The target is a bacterial methionine–tRNA ligase, the enzyme that loads methionine onto its tRNA; the sequence used here may be just one domain of it.

Target: MISMIRELIEKNYIQCQNFDKLDMRVGQIIEAEKVEKSNKLLKIQVDLGFEKKQIVSCIAKSVRPQKLIGKKVIVVANLKPAKLMGIESQGMILACGEQDDDLEIPFIKDKEIGSIVS

Starting minibinder: SDNYDFTAKLVDDDVEKGEYGLLFKDEEKGVLVNVIVKEDKENKGKYRIEEAEMFVDGKELSKEEVEKFLEENKDRLLELAKETIEKVLAQ

Structure prediction before any mutation:
């Protein structure tokens, strides 16, 4: 019997210049609320300093909206806008975890809004 | 000036625990006040501020500054909170 030696992590390497295409910034959450008729989505307003963005995120089962307000998060700021349940999302907030009720948001403590993340 | 023109929004709630998250905004002054209020178990419709955070132009105020703000504004915020909670829950 073969143990799953093929459980070796399959490495999908990218070059550094591909990572450099991401525009990641520190953003401060200034509003957050549950999306109507959804138990998974939050509608979040994020201040990046140079602009404000609306982000729809699938973190509602893990995070109480009131606890997000004022927090500084990492935002992928150069995603094409998309709609989730008819609501425009203009970026992405990074989260860690595999289960939608057990996600953790990496917070930034002491960096200014709009700071580059790399 | 400390003459705020706050709007209020119910951000989240746990009605069973009598706990409500409220966000107060004065857009002109760039002020956000983020609170948790708790309903008194024995006196329905009576609320107290359990936690408060305040931001002016995105900068968080110190605990001492928030306490001073609350000394001057708490009763007004609680009245707005009650009105907001009751309006939302009545719908």
């Amino acid at each position: 019997m073969i143990s799953m030696i093929r459980e070796l992590i399959e490495k999908n390497y990218i070059q550094c210049q591909n990572f450099d295409k991401l525009d990641m910034r520190v953003g401060q959450i200034i509003e957050a609320e549950k999306v109507e008729k959804s138990n998974k989505l939050l509608k979040i307003q994020v201040d990046l300093g140079f602009e404000k963005k609306q982000i729809v995120s699938c973190i509602a089962k893990s995070v109480r909206p009131q606890k997000l307000i004022g927090k500084k998060v990492i935002v992928v700021a150069n995603l094409k806008p998309a709609k989730l349940m008819g609501i425009e999302s203009q970026g992405m907030i990074l989260a860690c975890g595999e289960q939608d009720d057990d996600l953790e948001i990496p917070f930034i403590k002491d960096k200014e809004i709009g700071s580059i993340v790399s | 000036s400390d003459n705020y023109d706050f709007t209020a929004k119910l951000v989240d709630d746990d009605v069973e625990k009598g706990e409500y998250g409220l966000l107060f905004k004065d857009e002109e002054k760039g002020v956000l006040v983020n609170v948790i209020v708790k309903e008194d178990k024995e006196n329905k419709g009576k609320y107290r501020i359990e936690e408060a955070e305040m931001f002016v132009d995105g900068k968080e105020l110190s605990k001492e500054e928030v306490e001073k703000f609350l000394e001057e504004n708490k009763d007004r915020l609680l009245e707005l909170a009650k009105e907001t909670i009751e309006k939302v829950l009545a719908q």

The target's site comprises a strand running from Gln28 to Glu33, a short helix of Pro65, Gln66 and Lys67, strand residues Gly70 and Lys71, and loop residues Arg64, Ile69 and Ile113. The 91-residue binder meets it mainly with four strands. Every structure and outcome here is a computed view of the interface, with no laboratory measurement behind it. Each variant is compared with the reference, the best design up to that point.

## Positions 36 and 53

Change: serine in place of Ile36 and leucine in place of Glu53. Predicted hold on the target: looser. In the reference, Ile36 on the binder's third strand rests against target Arg64 and Gln66, while Glu53 on the fourth forms a salt bridge with target Lys71. Serine offers less packing surface and leucine has no charge, so either could be responsible. The variant has no reliable pose to inspect.

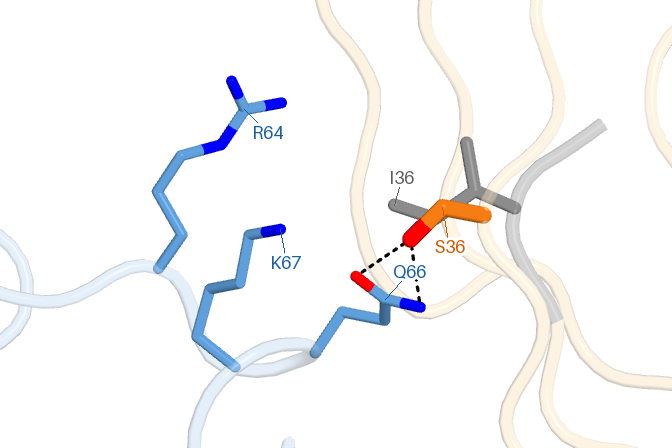
Serine in place of Ile36 near target Arg64, Gln66 and Lys67, with the old side chain gray, the new one orange and the target blue. These views use one predicted model apiece and draw its polar contacts as dashes; the text goes by what most predictions agree on, which may be fewer bonds.

## Positions 23 and 34

As I read the prediction, isoleucine in place of Leu23 with aspartate in place of Asn34 is a large loss for binding. Leu23, on the second strand, lies against target Glu31 and Ile69. Asn34, on the third, touches target Gln66 and Ile69 and hydrogen-bonds to the Gln66 backbone. The variant's placement is uncertain, but aspartate lacks asparagine's donor group, and isoleucine's earlier branch may fit differently.

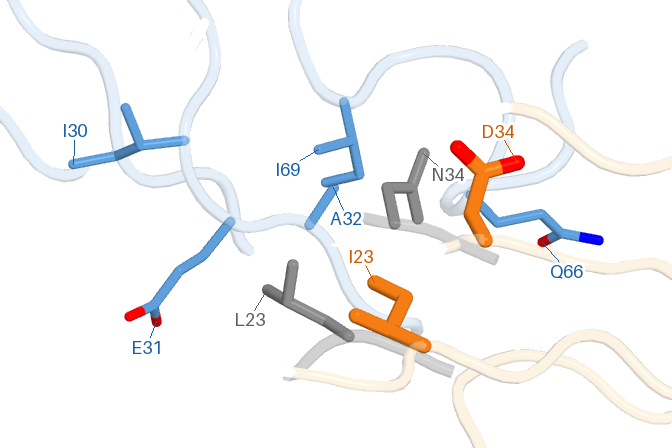
Isoleucine in place of Leu23 and aspartate in place of Asn34, with target Glu31, Gln66 and Ile69.

## Position 19

With asparagine in place of Glu19, the target is expected to find the binder a looser partner. Glu19 reaches from the second strand to pair with target Arg64. No dependable pose emerges, but a shorter, neutral side chain cannot make that salt bridge, which probably explains the decline.

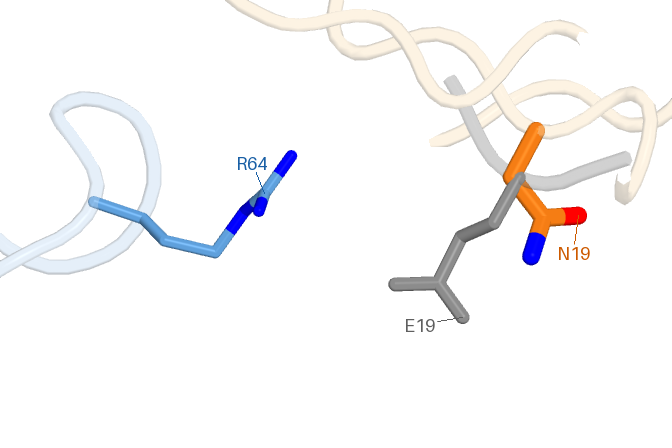
Asparagine in place of Glu19, with target Arg64.

## Position 12

Change: arginine in place of Asp12. Predicted hold: much looser. From the first strand, Asp12 nestles against target Arg64 and Pro65, forms a salt bridge with Arg64 and hydrogen-bonds to the backbone of target Gln66. Arginine would put a long, positive side chain beside another, a likely reason the variant cannot be placed with confidence.

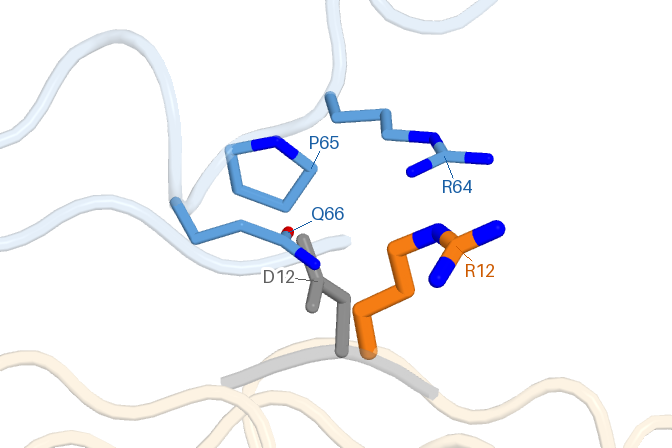
Arginine in place of Asp12, with target Arg64, Pro65 and Gln66.

## Position 11

I read threonine in place of Val11 as a predicted loss for binding. Val11, on the first strand, sits against target Pro65 and Gln66. Threonine has nearly the same shape but trades a methyl for a hydroxyl. The new pose is unresolved, though the result suggests this spot prefers a nonpolar surface.

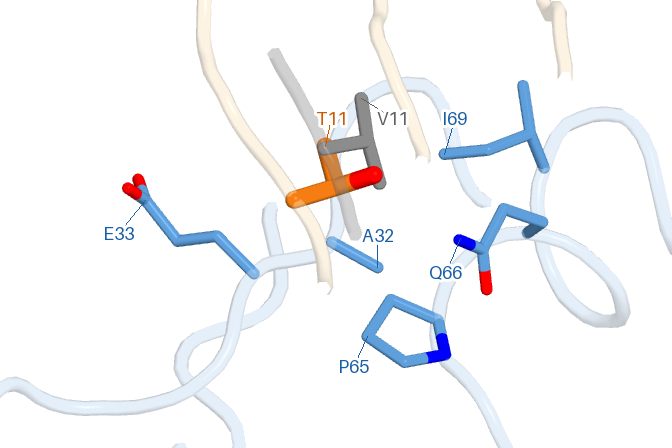
Threonine in place of Val11, with target Pro65, Gln66 and Ile69.

## Positions 23 and 36

Given proline in place of Leu23 and glutamate in place of Ile36, the binder is modelled as a looser partner. The original residues cover target Glu31 and Ile69, and target Arg64 and Gln66, respectively. Proline tends to disrupt strands, and glutamate brings charge to a packing position. Neither effect is isolated, and the new contacts are unknown.

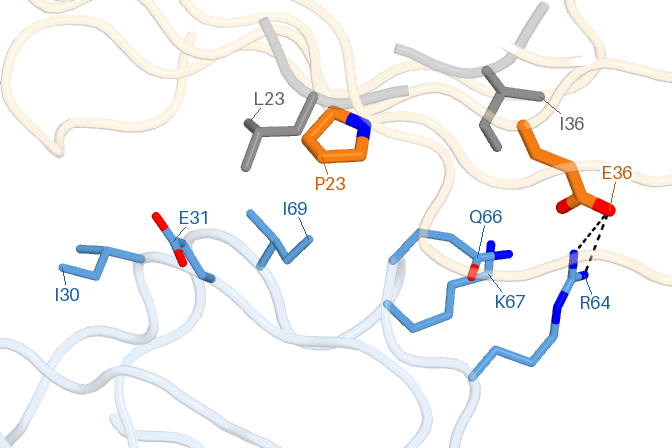
Proline in place of Leu23 and glutamate in place of Ile36, with target Glu31, Arg64, Gln66 and Ile69.

## Position 22

Change: isoleucine in place of Leu22. Predicted hold: tighter, making this the new reference. Neither residue keeps in touch with the target, so direct contacts do not explain the gain. Isoleucine generally suits strands well and may steady the second strand, which carries the binder's Glu19, Leu23 and Lys25.

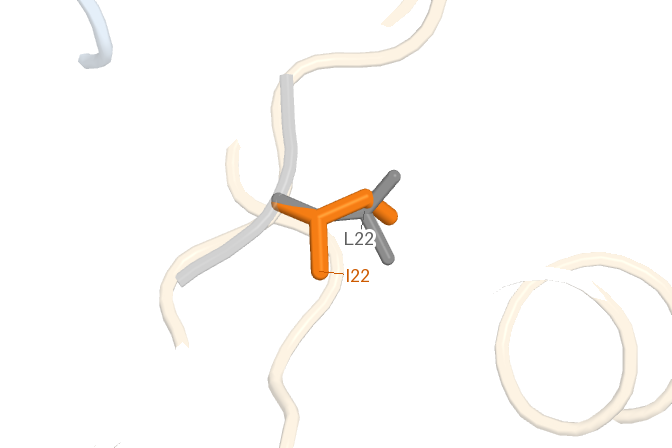
Isoleucine in place of Leu22, with no target residue near enough to draw.

## Positions 11 and 51

By my reading, histidine in place of Val11 with aspartate in place of Glu51 is a large predicted loss. Histidine keeps valine's contacts, now target Pro65, Gln66 and Ile69, and adds a hydrogen bond to Gln66. However, the binder's neighboring Asp12 loses its packing on target Arg64 and Pro65 and its bond to the Gln66 backbone. On the fourth strand, the shorter Asp51 gives up the salt bridge with target Lys67. The added bond apparently cannot offset these losses.

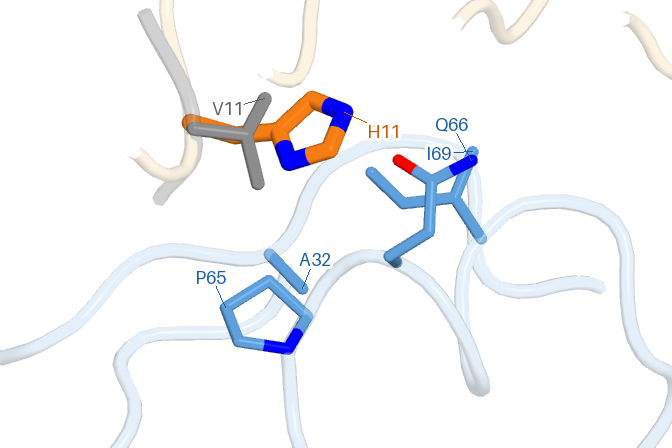
Histidine in place of Val11, with target Pro65, Gln66 and Ile69.

## Positions 19 and 25

If the binder takes tyrosine in place of both Glu19 and Lys25, the target is expected to find it a far looser partner. These second-strand residues form salt bridges with target Arg64 and Glu31, respectively, and Lys25 also lies against Glu31. Neutral rings can replace neither charge pair, which may be why no convincing pose appears.

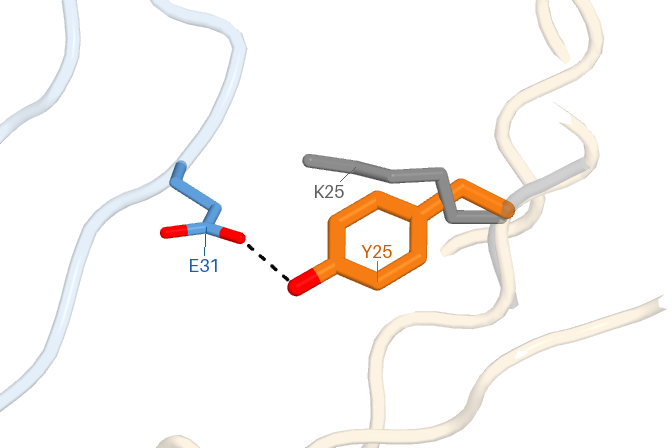
Tyrosine in place of Lys25, with target Glu31.

## Positions 7 and 55

Change: serine in place of Thr7 and tryptophan in place of Phe55. Predicted hold: tighter, and both substitutions enter the reference. Position 7, on the first strand, has no lasting target contact either way. On the fourth strand, Phe55 covers target Gly70, and tryptophan extends that coverage to target Ile69. Glycine leaves room for a broad ring, so this is a plausible source of the gain, though it is not tested alone. The binder's Asn34 loses a hydrogen bond to target Gln66 but retains the one to its backbone.

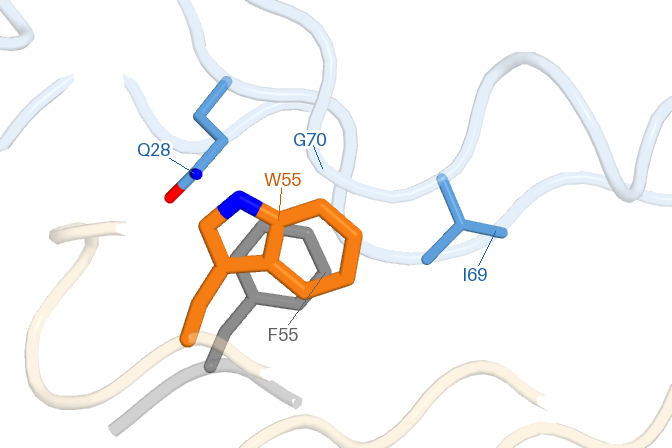
Tryptophan in place of Phe55, with target Gln28, Ile69 and Gly70.

## Positions 11 and 34

I take lysine in place of Val11 with isoleucine in place of Asn34 to be a large loss in predicted binding. Lysine would bring charge against target Pro65 and Gln66, close to target Arg64. Isoleucine's side chain cannot reproduce the bond to the Gln66 backbone. Both are plausible costs, but the variant's own pose is undetermined.

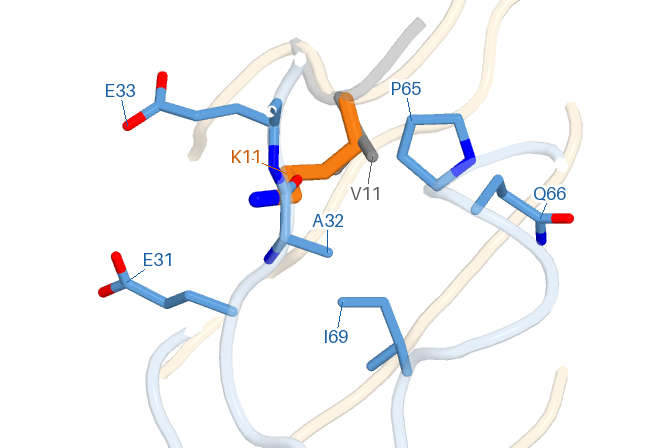
Lysine in place of Val11, laid onto the earlier design's pose, with target Pro65, Gln66 and Ile69.

## Positions 11 and 23

With isoleucine in place of Val11 and phenylalanine in place of Leu23, the binder is computed to be a much looser partner. Ile11 adds target Ile69 to valine's contacts. Phe23 keeps target Ile69 but exchanges Glu31 for Ile30. The binder gains hydrogen bonds from Asn34 to target Gln66 and from the Gly58 backbone to target Lys72. Yet its Lys25, Leu32 and Trp55 stop packing against target Glu31, Ile30 and Ile69, respectively. The extra bulk may be pushing neighbors out of position.

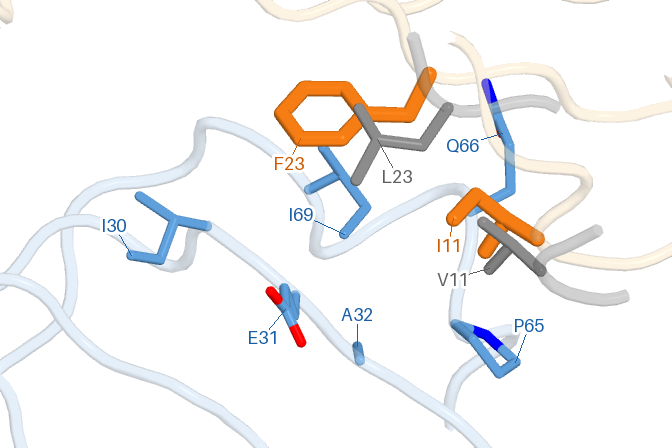
Isoleucine in place of Val11 and phenylalanine in place of Leu23, with target Ile30, Pro65 and Ile69.

## Positions 11 and 34, another pairing

Change: isoleucine in place of Val11 and serine in place of Asn34. Predicted hold: looser. Ile11 spreads onto target Ala32, Glu33 and Ile69, while Ser34 touches only Ile69 and loses the bond to the target's Gln66 backbone. The binder's Asp12 also loses its bond to that backbone, and its Glu19 and Glu53 part from target Arg64 and Lys71. New contacts, binder Lys9 against target Glu33 and binder Asp12 paired with target Lys34, suggest a shifted fit that does not compensate.

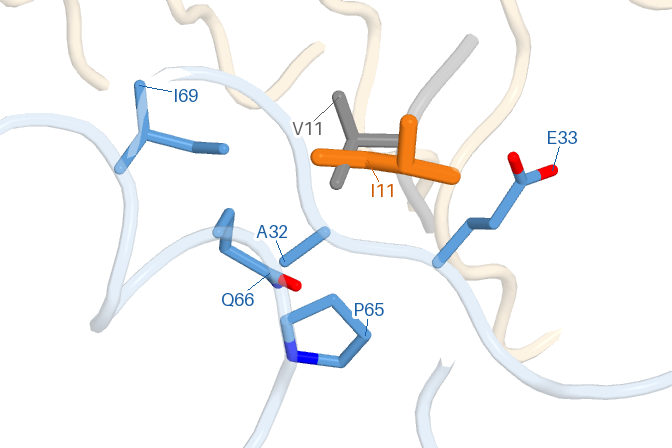
Isoleucine in place of Val11, with target Ala32, Glu33, Pro65, Gln66 and Ile69.

## Positions 25 and 36

To my eye, isoleucine in place of Lys25 with phenylalanine in place of Ile36 is a large predicted loss. Ile25 still rests on target Glu31 but cannot form the salt bridge. Phe36, despite its size, only grazes target Gln66, where isoleucine packs. The binder's Val35 backbone gains a bond to Gln66, but its Val11 leaves target Pro65, its Asp12 releases the Gln66 backbone and its Glu19 separates from target Arg64. The disruption reaches well beyond the substituted positions.

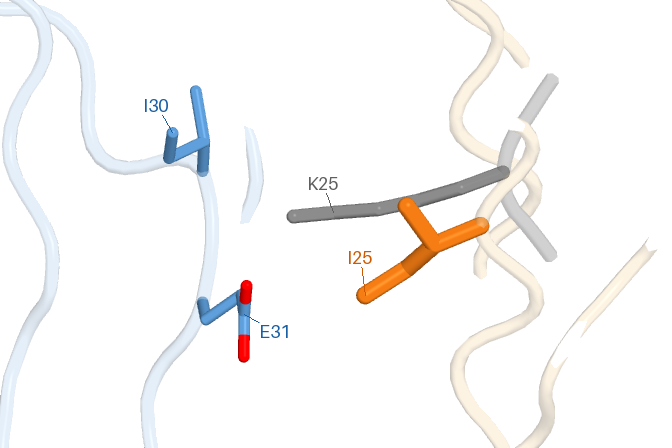
Isoleucine in place of Lys25, with target Ile30 and Glu31.

## Position 43

With glutamate in place of Asn43, the target is expected to find the binder an essentially unchanged partner. This loop position makes no steady target contact with either side chain, so the added charge probably has little to act on. The reference keeps asparagine.

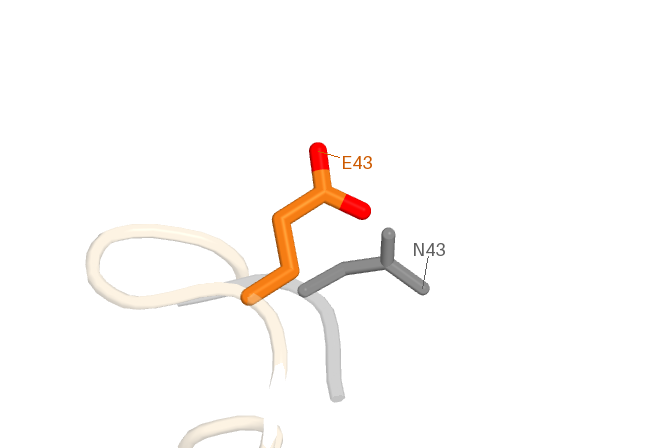
Glutamate in place of Asn43, with no target residue close enough to show.

## Positions 12 and 35

Change: serine in place of Asp12 and phenylalanine in place of Val35. Predicted hold: much looser, with no trustworthy pose. Serine cannot supply Asp12's salt bridge with target Arg64 and may miss the target's Gln66 backbone. Val35, on the third strand, only brushes Gln66, but a large ring there could disturb the binder's own packing. The two effects cannot be separated.

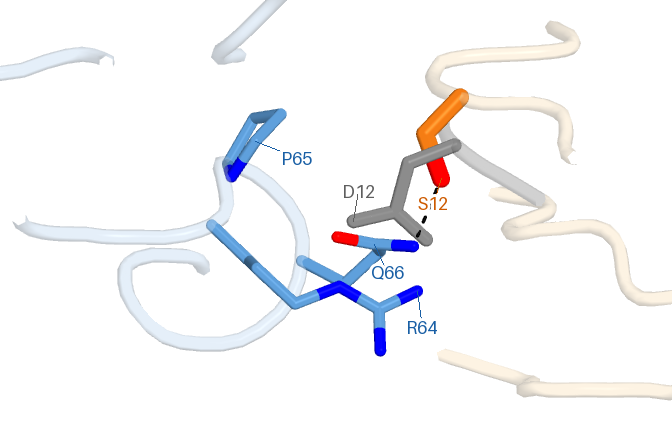
Serine in place of Asp12, with target Arg64, Pro65 and Gln66.

## Positions 34 and 58

As I see the prediction, histidine in place of Asn34 with glutamine in place of Gly58 is a large loss for binding. Histidine can hydrogen-bond, but its ring may not fit asparagine's space against target Gln66 and Ile69. Gly58 bonds to target Gln28 through its backbone, from a loop whose shape may depend on glycine. Without a settled pose, both explanations remain tentative.

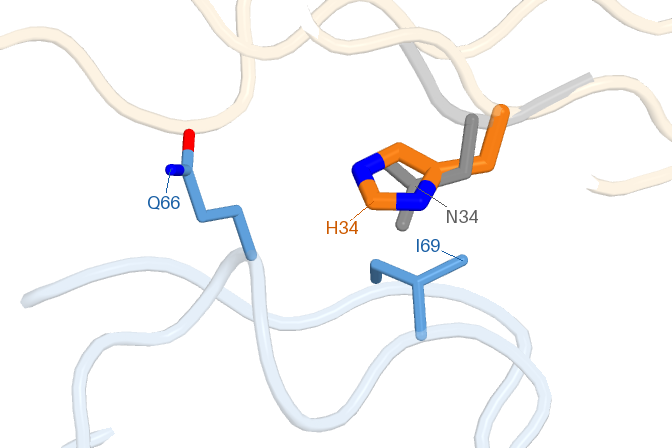
Histidine in place of Asn34, with target Gln66 and Ile69.

## Positions 32 and 43

Given methionine in place of Leu32 and glutamate in place of Asn43, the binder is predicted to be a tighter partner, and it becomes the reference. Met32, on the third strand, packs against target Ile30 as leucine does. The binder's Lys25 trades its packing on target Glu31 for a hydrogen bond to the Ile30 backbone. Glu43 stays clear of the target and makes little difference alone, so methionine is the likelier cause, perhaps because its flexible chain lets this edge settle.

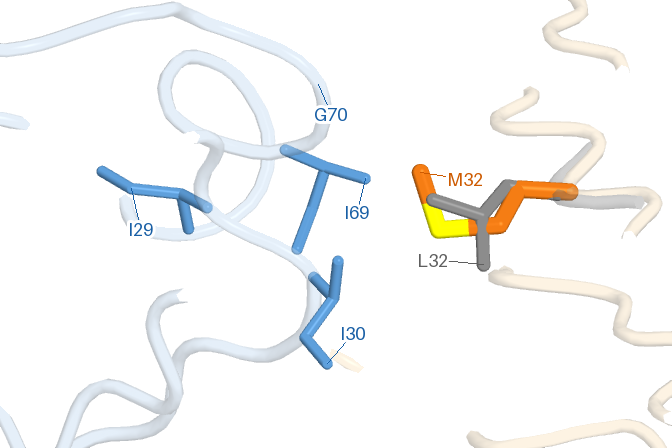
Methionine in place of Leu32, with target Ile29, Ile30, Ile69 and Gly70.

## What the target wants

The best design carries Ser7, Ile22, Met32, Glu43 and Trp55. It has a confidently modelled interface and is predicted to bind far better than the starting binder.

Final design: SDNYDFSAKLVDDDVEKGEYGILFKDEEKGVMVNVIVKEDKEEKGKYRIEEAEMWVDGKELSKEEVEKFLEENKDRLLELAKETIEKVLAQ

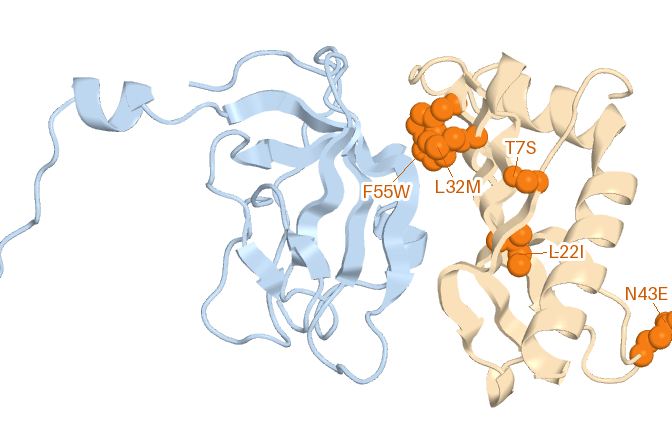
The final complex, with the target pale blue, the binder pale orange and side chains that differ from the start as orange spheres.

The predictions favor preserving the fit around the target's Arg64, Pro65 and Gln66. Single substitutions give the clearest evidence: the binder does best with acidic Asp12 and Glu19 facing Arg64 and compact, nonpolar Val11 against Pro65. Asn34, bonded to the Gln66 backbone, and Ile36 also appear worth keeping, although they are only ever changed alongside another position.

Across the target's Ile30, Ile69 and Gly70, the predictions favor hydrophobic cover from the binder: flexible methionine at 32, leucine at 23 and a broad tryptophan ring at 55. Around this patch, the best design keeps Lys9 and Lys25 opposite the target's acidic Glu31 and Glu33, Glu51 and Glu53 opposite target Lys67 and Lys71, and Gly58 bonded to target Gln28. Isoleucine at binder position 22 is favored despite making no steady contact.

The predictions argue against reversing or removing paired charges, making binder position 11 polar, and adding bulk indiscriminately. Variants with aromatic rings at binder positions 11, 23 or 36 all fare poorly, albeit in combination with other substitutions, and the contacts they gain come with the loss of established ones.